# Designing an antibody Fv against the UPF0235 protein TERTU_0220

This site on TERTU_0220, a UPF0235 protein from Gammaproteobacteria, posed a problem of mixed chemistry. Helices, a strand and a loop placed acidic, basic and hydrophobic side chains close together, with backbone groups exposed among them. A binder had to cover that surface while compensating for the water it displaced from polar groups.

Target sequence: MPDHYQWHADHLILHCVLQPKASSDAFAGLQADRLKIRITAPPTDGKANAHLVKYLARQFGVAKSDIEIVRGQLSRQKTLQINHPKHIPADALVEQPKI

Starting Fv: VH: EVQLVQSGAEVKKPGESLKISCKGSGYTFTDYGLGWVRQMPGKGLEWMGMIFPDADFIRYSPSFQGQVTISADKSITTAYLQWSSLKASDTAMYYCARILDSGSTPGMDPWGQGTLVTVSS VL: DIVMTQTPLSSPVTLGQPASISCRSSQSLLQDNGNILLSWLQQRPGQPPRLLIYKASNRFSGVPDRFSGSGAGTDFTLKISRVEAEDVGVYYCMQSLQLPLTFGGGTKVEIK

Co-folded model of the target and the binder:
């Protein structure tokens, strides 16, 4: 079964499903092999995407420019690329690659 | 080769129903959105709405909400645009286009060849 | 809704001369990660549109280098350095920052 993430040499690929208008920003477990992410932003795609990028940048310890929506810019199901993450949040359910 | 092939031209009378199709090939159908665009004779492009088939996620432009139905059949890689009751003002060219909803390569490509719908008495 | 405004409506141009097309958006198309979600489409007579430029300045696959895009924020320009006969058609800008997707009204390029 596909995982909600894949490591590549220089980046992490994360598959998620977004729930906007939540009471708080949080990782909310797995749903259908996607990481559920609750965000407080309104449901408009532009504001939700900007908020998601900001939230993930903080959580993974990278600049916003290190995060790209590779797929799902206009969908609630998204695939993100996170370049050289400096921190892996425990609630993201992502294991660091072995050396 | 990535292609979108649309159903053929239609000549209809007001009040008739119609369902036109857009078949994708040469790519993973469920990896992308598929949008519908109207071009009235001699006019510009109007985004009607889209579907992301993997999630059955459908969004309409406010101008077209309630006027048409967008759907897809993943098993035959085909999207549909449907009217329950055509009006003469629905006379237009209708395009489907793959939505590149990536931050790295956004846009709409490829486009189908278009389906001309003529609604007249 | 993000309103996209194109000028001019028509651009008659002598073969081999440059053409310049302007597009303005009612709000910034810049994402926080640096991406600019502005595209240019070309529609030749009797044909469907095709993608020319994405992210304001990147040529799509198969697009000749005489096409270039520039701009940021709300003001964007498509340039054709030397217009050829095959460049006749209508050019549209398009935003994909948010729904609904919206197009400019189009600019017709024609040879005079």
């Amino acid at each position: 079964m596909p995982d909600h993430y894949q490591w590549h040499a220089d980046h992490l690929i994360l598959h998620c499903v977004l729930q906007p208008k939540a009471s708080s920003d949080a990782f909310a477990g797995l749903q259908a092999d996607r990481l559920k992410i609750r965000i407080t932003a309104p449901p408009t795609d532009g504001k939700a995407n900007a908020h998601l990028v900001k939230y993930l940048a903080r959580q993974f310890g990278v600049a916003k420019s290190d995060i790209e929506i590779v797929r799902g810019q206009l969908s609630r199901q998204k695939t993100l690329q996170i370049n050289h993450p400096k921190h892996i949040p425990a609630d993201a359910l992502v294991e660091q690659p072995k050396i | 080769e990535v292609q979108l092939v649309q159903s053929g031209a239609e000549v209809k009378k007001p009040g008739e129903s119609l369902k036109i199709s857009c078949k994708g090939s040469g790519y993973t159908f469920t990896d992308y959105g598929l949008g519908w665009v109207r071009q009235m004779p001699g006019k510009g492009l109007e985004w009607m709405g889209m579907i992301f088939p993997d999630a059955d996620f459908i969004r309409y432009s406010p101008s077209f909400q309630g006027q048409v139905t967008i759907s897809a059949d993943k098993s035959i890689t085909t999207a549909y645009l449907q009217w329950s009751s055509l009006k003469a003002s629905d006379t237009a060219m209708y395009y489907c286009a793959r939505i590149l909803d990536s931050g790295s390569t956004p846009g709409m490509d490829p486009w189908g060849q278009g389906t001309l719908v003529t609604v007249s008495s | 809704d993000i309103v996209m405004t194109q000028t001019p409506l028509s651009s008659p141009v002598t073969l081999g001369q440059p053409a310049s097309i302007s597009c303005r958006s009612s709000q910034s198309l810049l994402q926080d990660n640096g991406n600019i979600l502005l595209s240019w489409l070309q529609q030749r007579p009797g044909q469907p549109p095709r993608l020319l430029i994405y992210k304001a300045s990147n040529r799509f696959s198969g697009v000749p280098d005489r096409f270039s895009g520039s701009g940021a924020g709300t003001d964007f320009t498509l340039k054709i350095s030397r217009v050829e006969a095959e460049d006749v058609g209508v050019y549209y800008c398009m935003q994909s920052l948010q729904l609904p997707l919206t197009f400019g009204g189009g600019t017709k390029v024609e040879i005079k």

Structures and outcomes alike were computed, so prediction rather than an assay decided every comparison. Each step made one or more replacements in the template, meaning the best design up to that point. Binder residues carry H: for the heavy chain or L: for the light chain, and residues without a prefix belong to the target. Numbering runs sequentially along each chain and follows no antibody scheme.

## The light chain beside Gln73 and Leu74

In step 1, the L:Leu37→Glu variant was predicted to bind the target less avidly than the template. L:Leu37, in CDR-L1, had rested against Gln73. The glutamate variant could not be placed on the target with confidence, so its contacts were unknown. One possible cost was bringing a carboxylate, which is hard to strip of water, into a spot that leucine had filled. The template kept leucine.

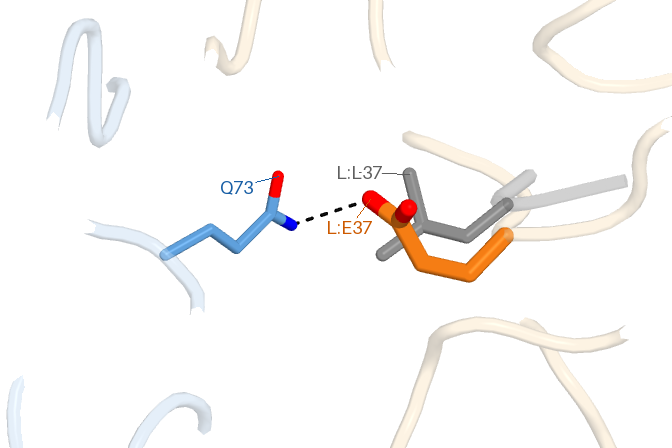
L:Leu37→Glu beside Gln73, with the old side chain in gray, the new one in orange and the target's residues in blue. Throughout, dashed lines are the polar contacts of just the one model drawn; some don't hold up in repeat predictions, and the text doesn't count them.

In step 2, the sequence containing L:Leu101→Tyr was modelled as binding more loosely. This CDR-L3 leucine had been one of several binder side chains gathered around Leu74. No reliable complex emerged with tyrosine, whose larger ring and hydroxyl may have been difficult to fit into that hydrophobic cluster. The replacement was dropped.

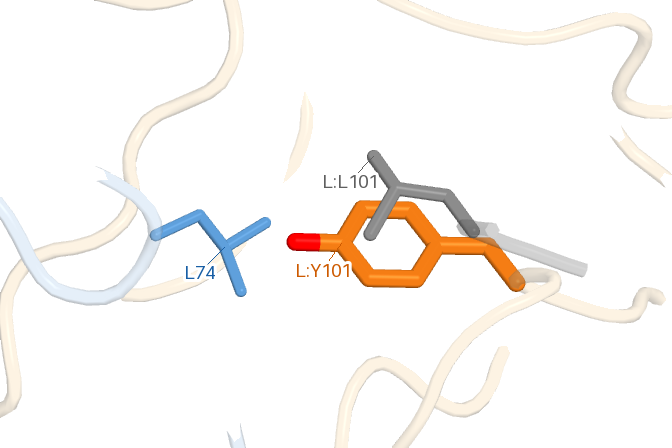
L:Leu101→Tyr, shown with the target's Leu74.

## The light chain against the helices

Introduced into the template in step 3, L:Asp32→Ile produced a large predicted gain in binding. The CDR-L1 aspartate had lain against Lys64 and formed a salt bridge with it. Isoleucine gave up the charge pairing but still touched Lys64, and it also reached Ala50, Val53 and Lys54. Alanine, valine and the hydrocarbon stems of lysines can together form a nonpolar patch, and covering it was probably worth more than the salt bridge. This variant became the template.

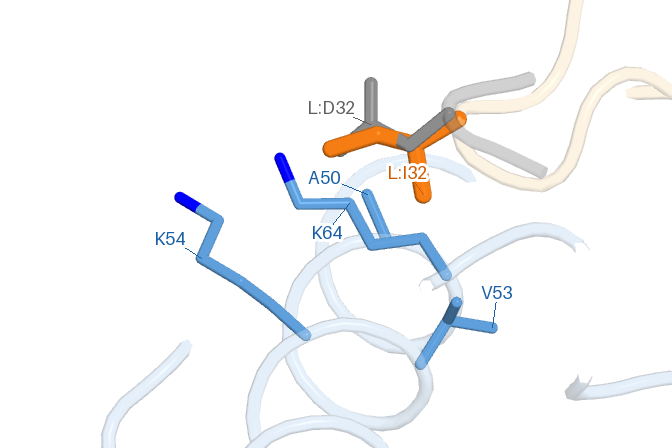
L:Asp32→Ile among the target's Ala50, Val53, Lys54 and Lys64.

For this binder, L:Leu99→His in step 4 was predicted to help binding. The CDR-L3 leucine had contacted Asp45 and Leu74, whereas histidine hydrogen-bonded to Asp45 through its backbone. Elsewhere, H:Arg59 gained a salt bridge with Asp45 and a hydrogen bond to the backbone of Leu74, and L:Leu97 settled against Gly46. Since a backbone bond does not call for histidine in particular, the benefit may have come from how the surrounding loops were seated. The histidine was carried forward.

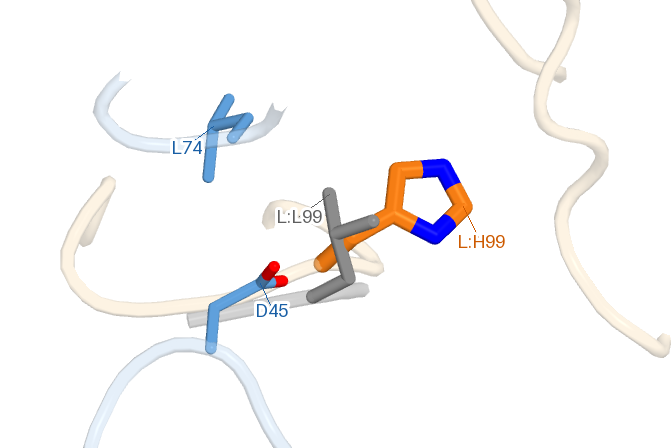
L:Leu99→His with the target's Asp45 and Leu74.

## CDR-H2 at Leu74 and Ser75

In step 5, the H:Phe52→Leu change was computed to hurt binding severely. The phenylalanine ring had covered Leu74 and Ser75, and the leucine variant had no dependable placement on the target. Both side chains are hydrophobic, which suggested that the reach or flat shape of the ring mattered as well. Phenylalanine stayed.

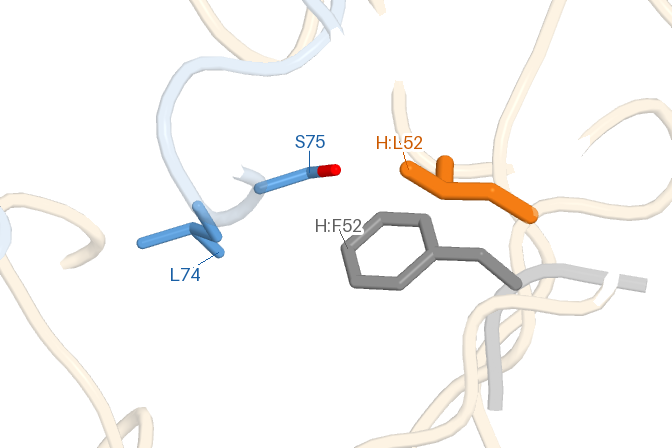
H:Phe52→Leu next to the target's Leu74 and Ser75.

## CDR-L1 at Ala50 and Val53

In step 6, the L:Ile32→Trp variant was expected to bind about as well as the template. Isoleucine in the current template touched Ala50, Val53 and Lys64. Tryptophan retained these, extended to Asn49 and Ile69, and hydrogen-bonded to the backbone of Ile67, while H:Ala55 came to rest on Gln77. However, L:Asn33 lost its own bond to the Ile67 backbone, and H:Ser102 lost its bond to the Ile69 backbone and its packing against Val70. The bulkier residue seemed to trade old contacts for new ones, and the template kept isoleucine.

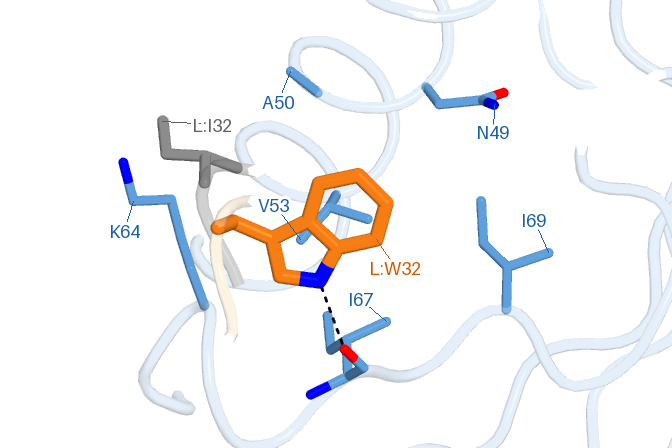
L:Ile32→Trp with the target's Asn49, Ala50, Val53, Lys64, Ile67 and Ile69.

## The heavy chain along the strand and loop

In step 7, the sequence containing H:Ala55→Gly + H:Ser102→Lys was predicted to bind more loosely. In CDR-H2, alanine and glycine alike only grazed Gln77. In CDR-H3, serine had hydrogen-bonded to the backbone of Ile69 and Val70 and lain against Val70, whereas lysine lay against Arg71, bringing positive charges together. H:Gly103 gained a backbone bond with Val70, but H:Asp101 lost its backbone pairing with Gln73 and its hold on Leu74. Repulsion and lost hydrogen bonds were plausible causes, although neither replacement was tested alone. Both were discarded.

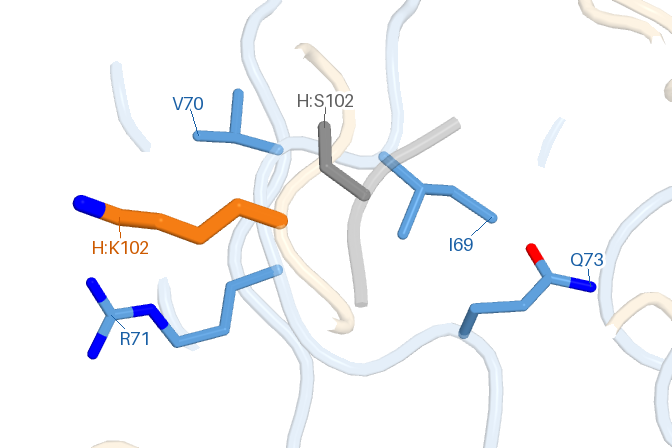
H:Ser102→Lys with the target's Ile69, Val70, Arg71 and Gln73.

Introduced together in step 8, H:Met50→Trp + H:Phe52→Tyr produced a loss in modelled binding. Tryptophan touched Leu74, as methionine had. Tyrosine kept the contact with Ser75 but not the one with Leu74, and H:Ser102 lost its bond to the Ile69 backbone. Enlarging both CDR-H2 residues may have crowded the space around Leu74, though the loss could not be assigned to either one. The template was unchanged.

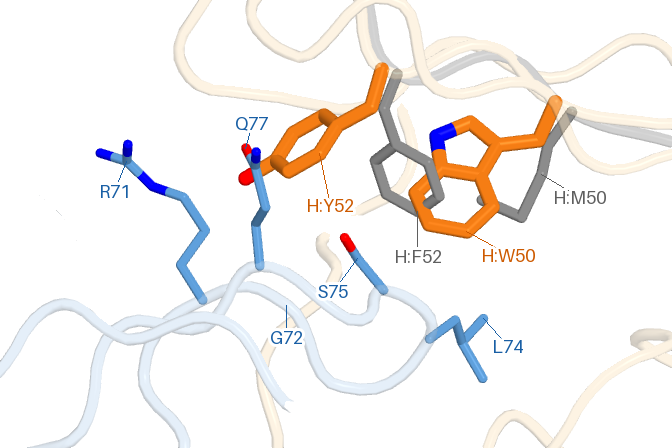
H:Met50→Trp + H:Phe52→Tyr with the target's Arg71, Gly72, Leu74, Ser75 and Gln77.

## CDR-L1 between the helices and Gln73

In step 9, the L:Gln31→His + L:Asn33→Ser change was predicted to hurt binding greatly. Glutamine had hydrogen-bonded to Gln73, and asparagine to the backbone of Ile67. The variant gave no trustworthy complex. Histidine and serine can also form hydrogen bonds, but their different reach and geometry may have prevented them from standing in for the amides. Their separate effects were unresolved, and neither was kept.

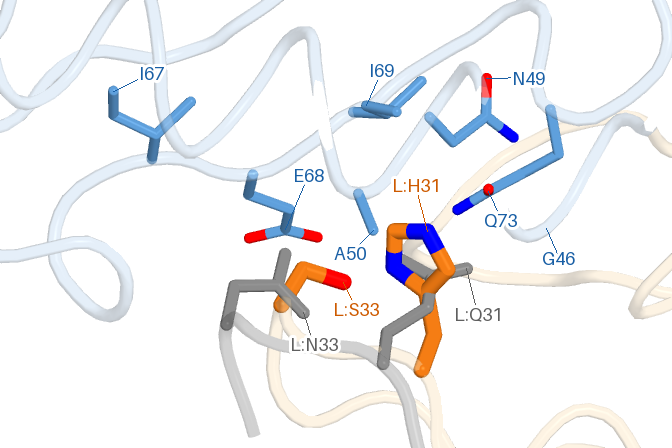
L:Gln31→His + L:Asn33→Ser with the target's Gly46, Asn49, Ala50, Ile67, Glu68, Ile69 and Gln73.

In step 10, the L:Ile32→Gln replacement reduced predicted binding. Where isoleucine had spanned Ala50, Val53 and Lys64, glutamine touched only Ala50. Taken with the aspartate and tryptophan variants, this suggested that the position rewarded a hydrophobic side chain able to cover the patch. Isoleucine remained.

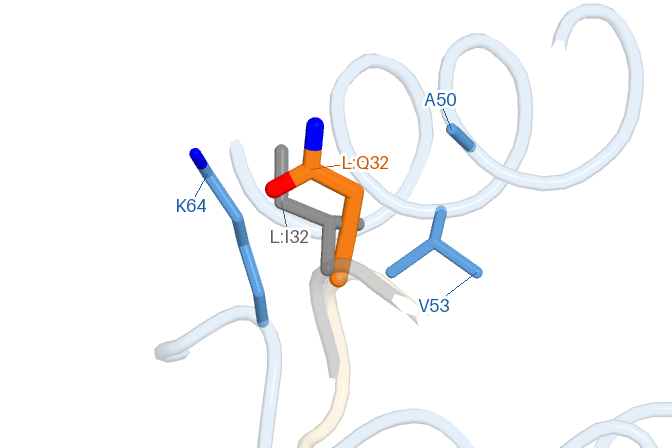
L:Ile32→Gln beside the target's Ala50, Val53 and Lys64.

In step 11, the L:Gln31→Tyr variant was expected to bind far less avidly than the template. Tyrosine leaned on Gln73 without the hydrogen bond that glutamine had made. L:Asn33 also lost its bond to the Ile67 backbone, and H:Ser102 lost its bond to the Ile69 backbone and its packing against Val70. A new salt bridge between H:Asp54 and Arg34 and contact between H:Ala55 and Gln77 did not make up the difference. The ring may have shifted the binder's seating along the strand, and the template retained glutamine.

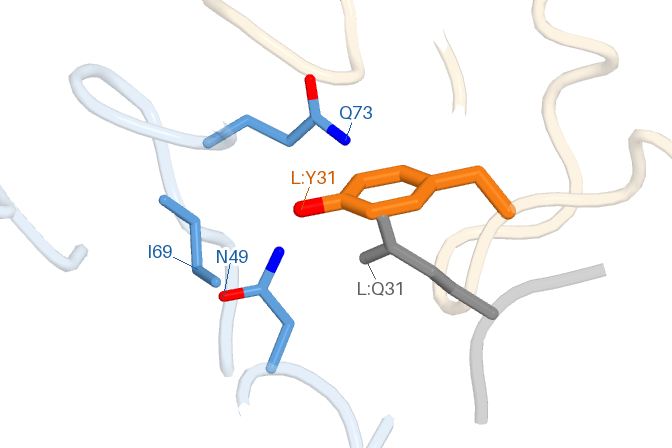
L:Gln31→Tyr with the target's Asn49, Ile69 and Gln73.

## CDR-H3 at the loop from Gly72 to Leu74

In step 12, the sequence containing H:Asp101→Gly was computed to bind much more loosely. The aspartate had paired backbone to backbone with Gly72 and Gln73, while its side chain hydrogen-bonded to the backbone of Gly72, Gln73 and Leu74 and nestled against that stretch. The position of the glycine variant on the target was uncertain. A carboxylate is well suited to accepting bonds from the amide groups of a turn, and glycine probably removed that anchor while making CDR-H3 more flexible. Aspartate was kept.

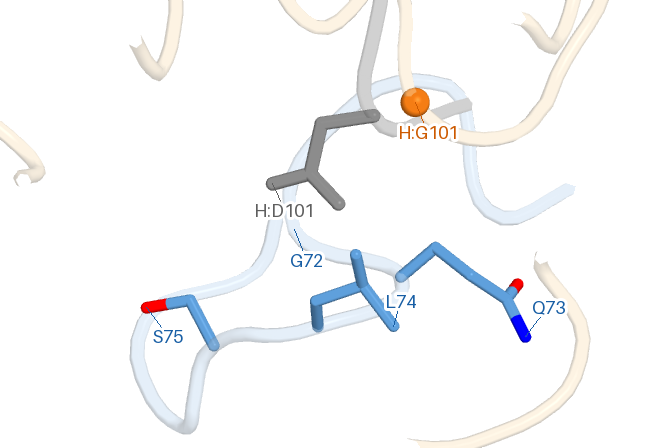
H:Asp101→Gly, with the variant laid onto the template's pose beside Gly72, Gln73, Leu74 and Ser75.

## CDR-L1 at the backbone of Ile67

Introduced into the template in step 13, L:Asn33→Asp produced a large predicted loss in binding. Asparagine had bonded to the Ile67 backbone, and no confident arrangement was found with aspartate. The two are nearly the same shape, but only the amide can normally donate a hydrogen bond. A likely explanation was that aspartate could not satisfy a backbone carbonyl, and its charge may also have been unwelcome near Glu68. It was not adopted.

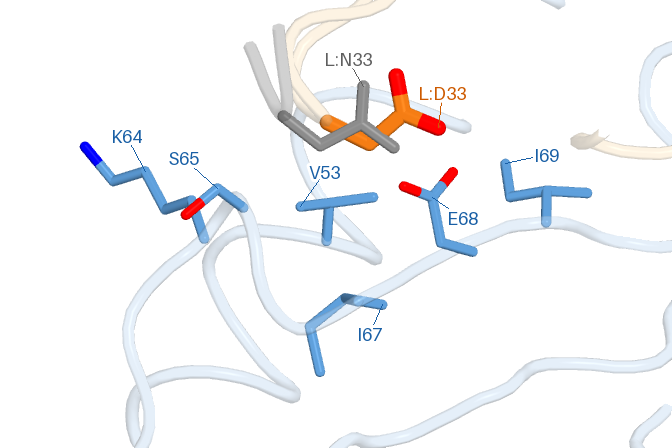
L:Asn33→Asp, overlaid on the template's pose with Val53, Lys64, Ser65, Ile67, Glu68 and Ile69.

For this binder, L:Asn33→Glu in step 14 was predicted to hinder binding strongly. Again the complex was too uncertain to show what replaced the bond to Ile67. The extra length did not rescue a carboxylate, consistent with a need for a neutral donor of suitable reach. Asparagine stayed in the template.

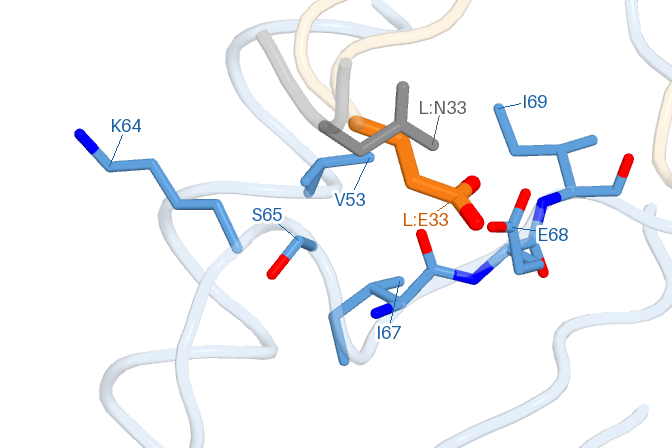
L:Asn33→Glu, overlaid on the template's pose with Val53, Lys64, Ser65, Ile67, Glu68 and Ile69.

## CDR-L3 at Asp45

In step 15, the L:His99→Tyr change sharply hurt modelled binding. Both residues hydrogen-bonded to Asp45 through their backbone, so the contacts did not explain the difference. Histidine was retained.

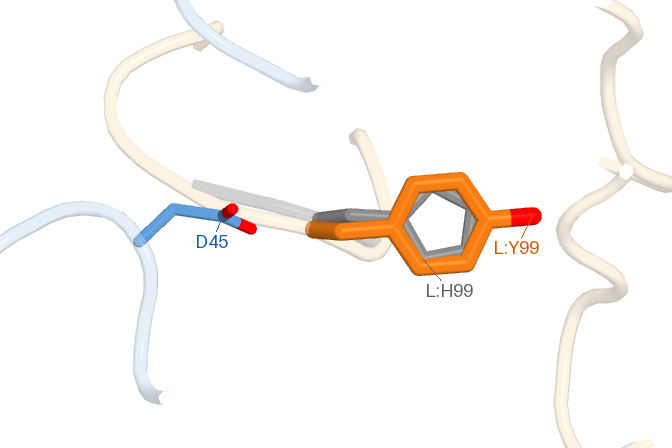
L:His99→Tyr next to the target's Asp45.

## CDR-H1 and CDR-H2 at Arg71 and Arg76

In step 16, the H:Asp31→Gly + H:Phe57→Glu variant was predicted to bind more avidly than the template. In CDR-H1, glycine gave up the aspartate's salt bridge with Arg71 but preserved the backbone hydrogen bond to it. In CDR-H2, phenylalanine had simply rested on Ser75. Glutamate lay against both Ser75 and Arg76 and hydrogen-bonded to Ser75 and to the backbone of Arg76. An acidic hydrogen-bond acceptor plausibly suited this polar, basic stretch, but the gain could only be credited to the pair. Both replacements were carried forward.

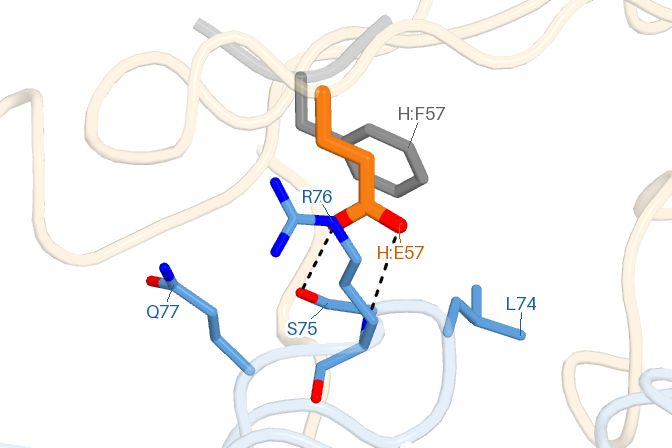
H:Phe57→Glu with the target's Leu74, Ser75, Arg76 and Gln77.

## The whole interface

The best design overall combined L:Asp32→Ile + L:Leu99→His + H:Asp31→Gly + H:Phe57→Glu. It was predicted to bind far better than the starting Fv, and its interface was modelled with confidence. Arg71 still had an acidic partner, H:Asp54.

Final Fv: VH: EVQLVQSGAEVKKPGESLKISCKGSGYTFTGYGLGWVRQMPGKGLEWMGMIFPDADEIRYSPSFQGQVTISADKSITTAYLQWSSLKASDTAMYYCARILDSGSTPGMDPWGQGTLVTVSS VL: DIVMTQTPLSSPVTLGQPASISCRSSQSLLQINGNILLSWLQQRPGQPPRLLIYKASNRFSGVPDRFSGSGAGTDFTLKISRVEAEDVGVYYCMQSLQHPLTFGGGTKVEIK

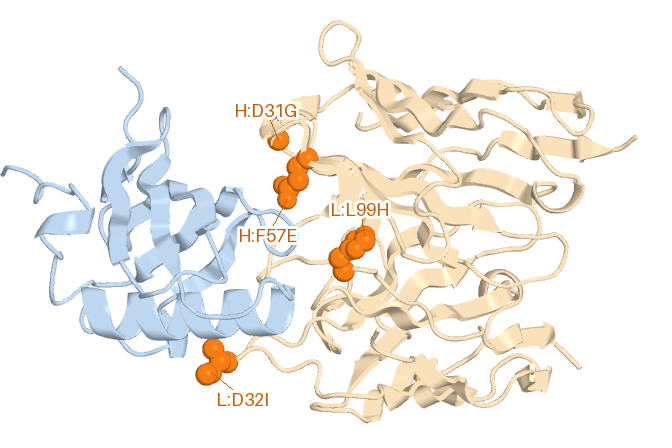
The whole final complex, with the target in pale blue, the binder in pale orange and the side chains that differ from the start as orange spheres.

The predictions favored a binder that followed the target's backbone from Ile67 to Arg76 with well-matched polar groups. These included a carboxylate at H:Asp101 for the turn, neutral amides at L:Asn33 for Ile67 and at L:Gln31 for Gln73, and the small H:Ser102 and H:Gly103 along the strand. H:Glu57 was favored beside Ser75 and Arg76, at least in company with H:Gly31. Near Asp45, which paired with H:Arg59, L:His99 was preferred to both leucine and tyrosine.

Hydrophobic side chains were favored in two places. The patch of Ala50, Val53 and Lys64 accepted L:Ile32 or tryptophan about equally, and preferred them to aspartate or glutamine. Leu74 appeared more selective about shape, and was best enclosed by H:Met50, H:Phe52 and L:Leu101. The predictions argued against resizing that cluster, placing acids at L:Asn33 or L:Leu37, putting a bulky ring at L:Gln31, removing the side chain of H:Asp101 and, less certainly, bringing a positive charge next to Arg71.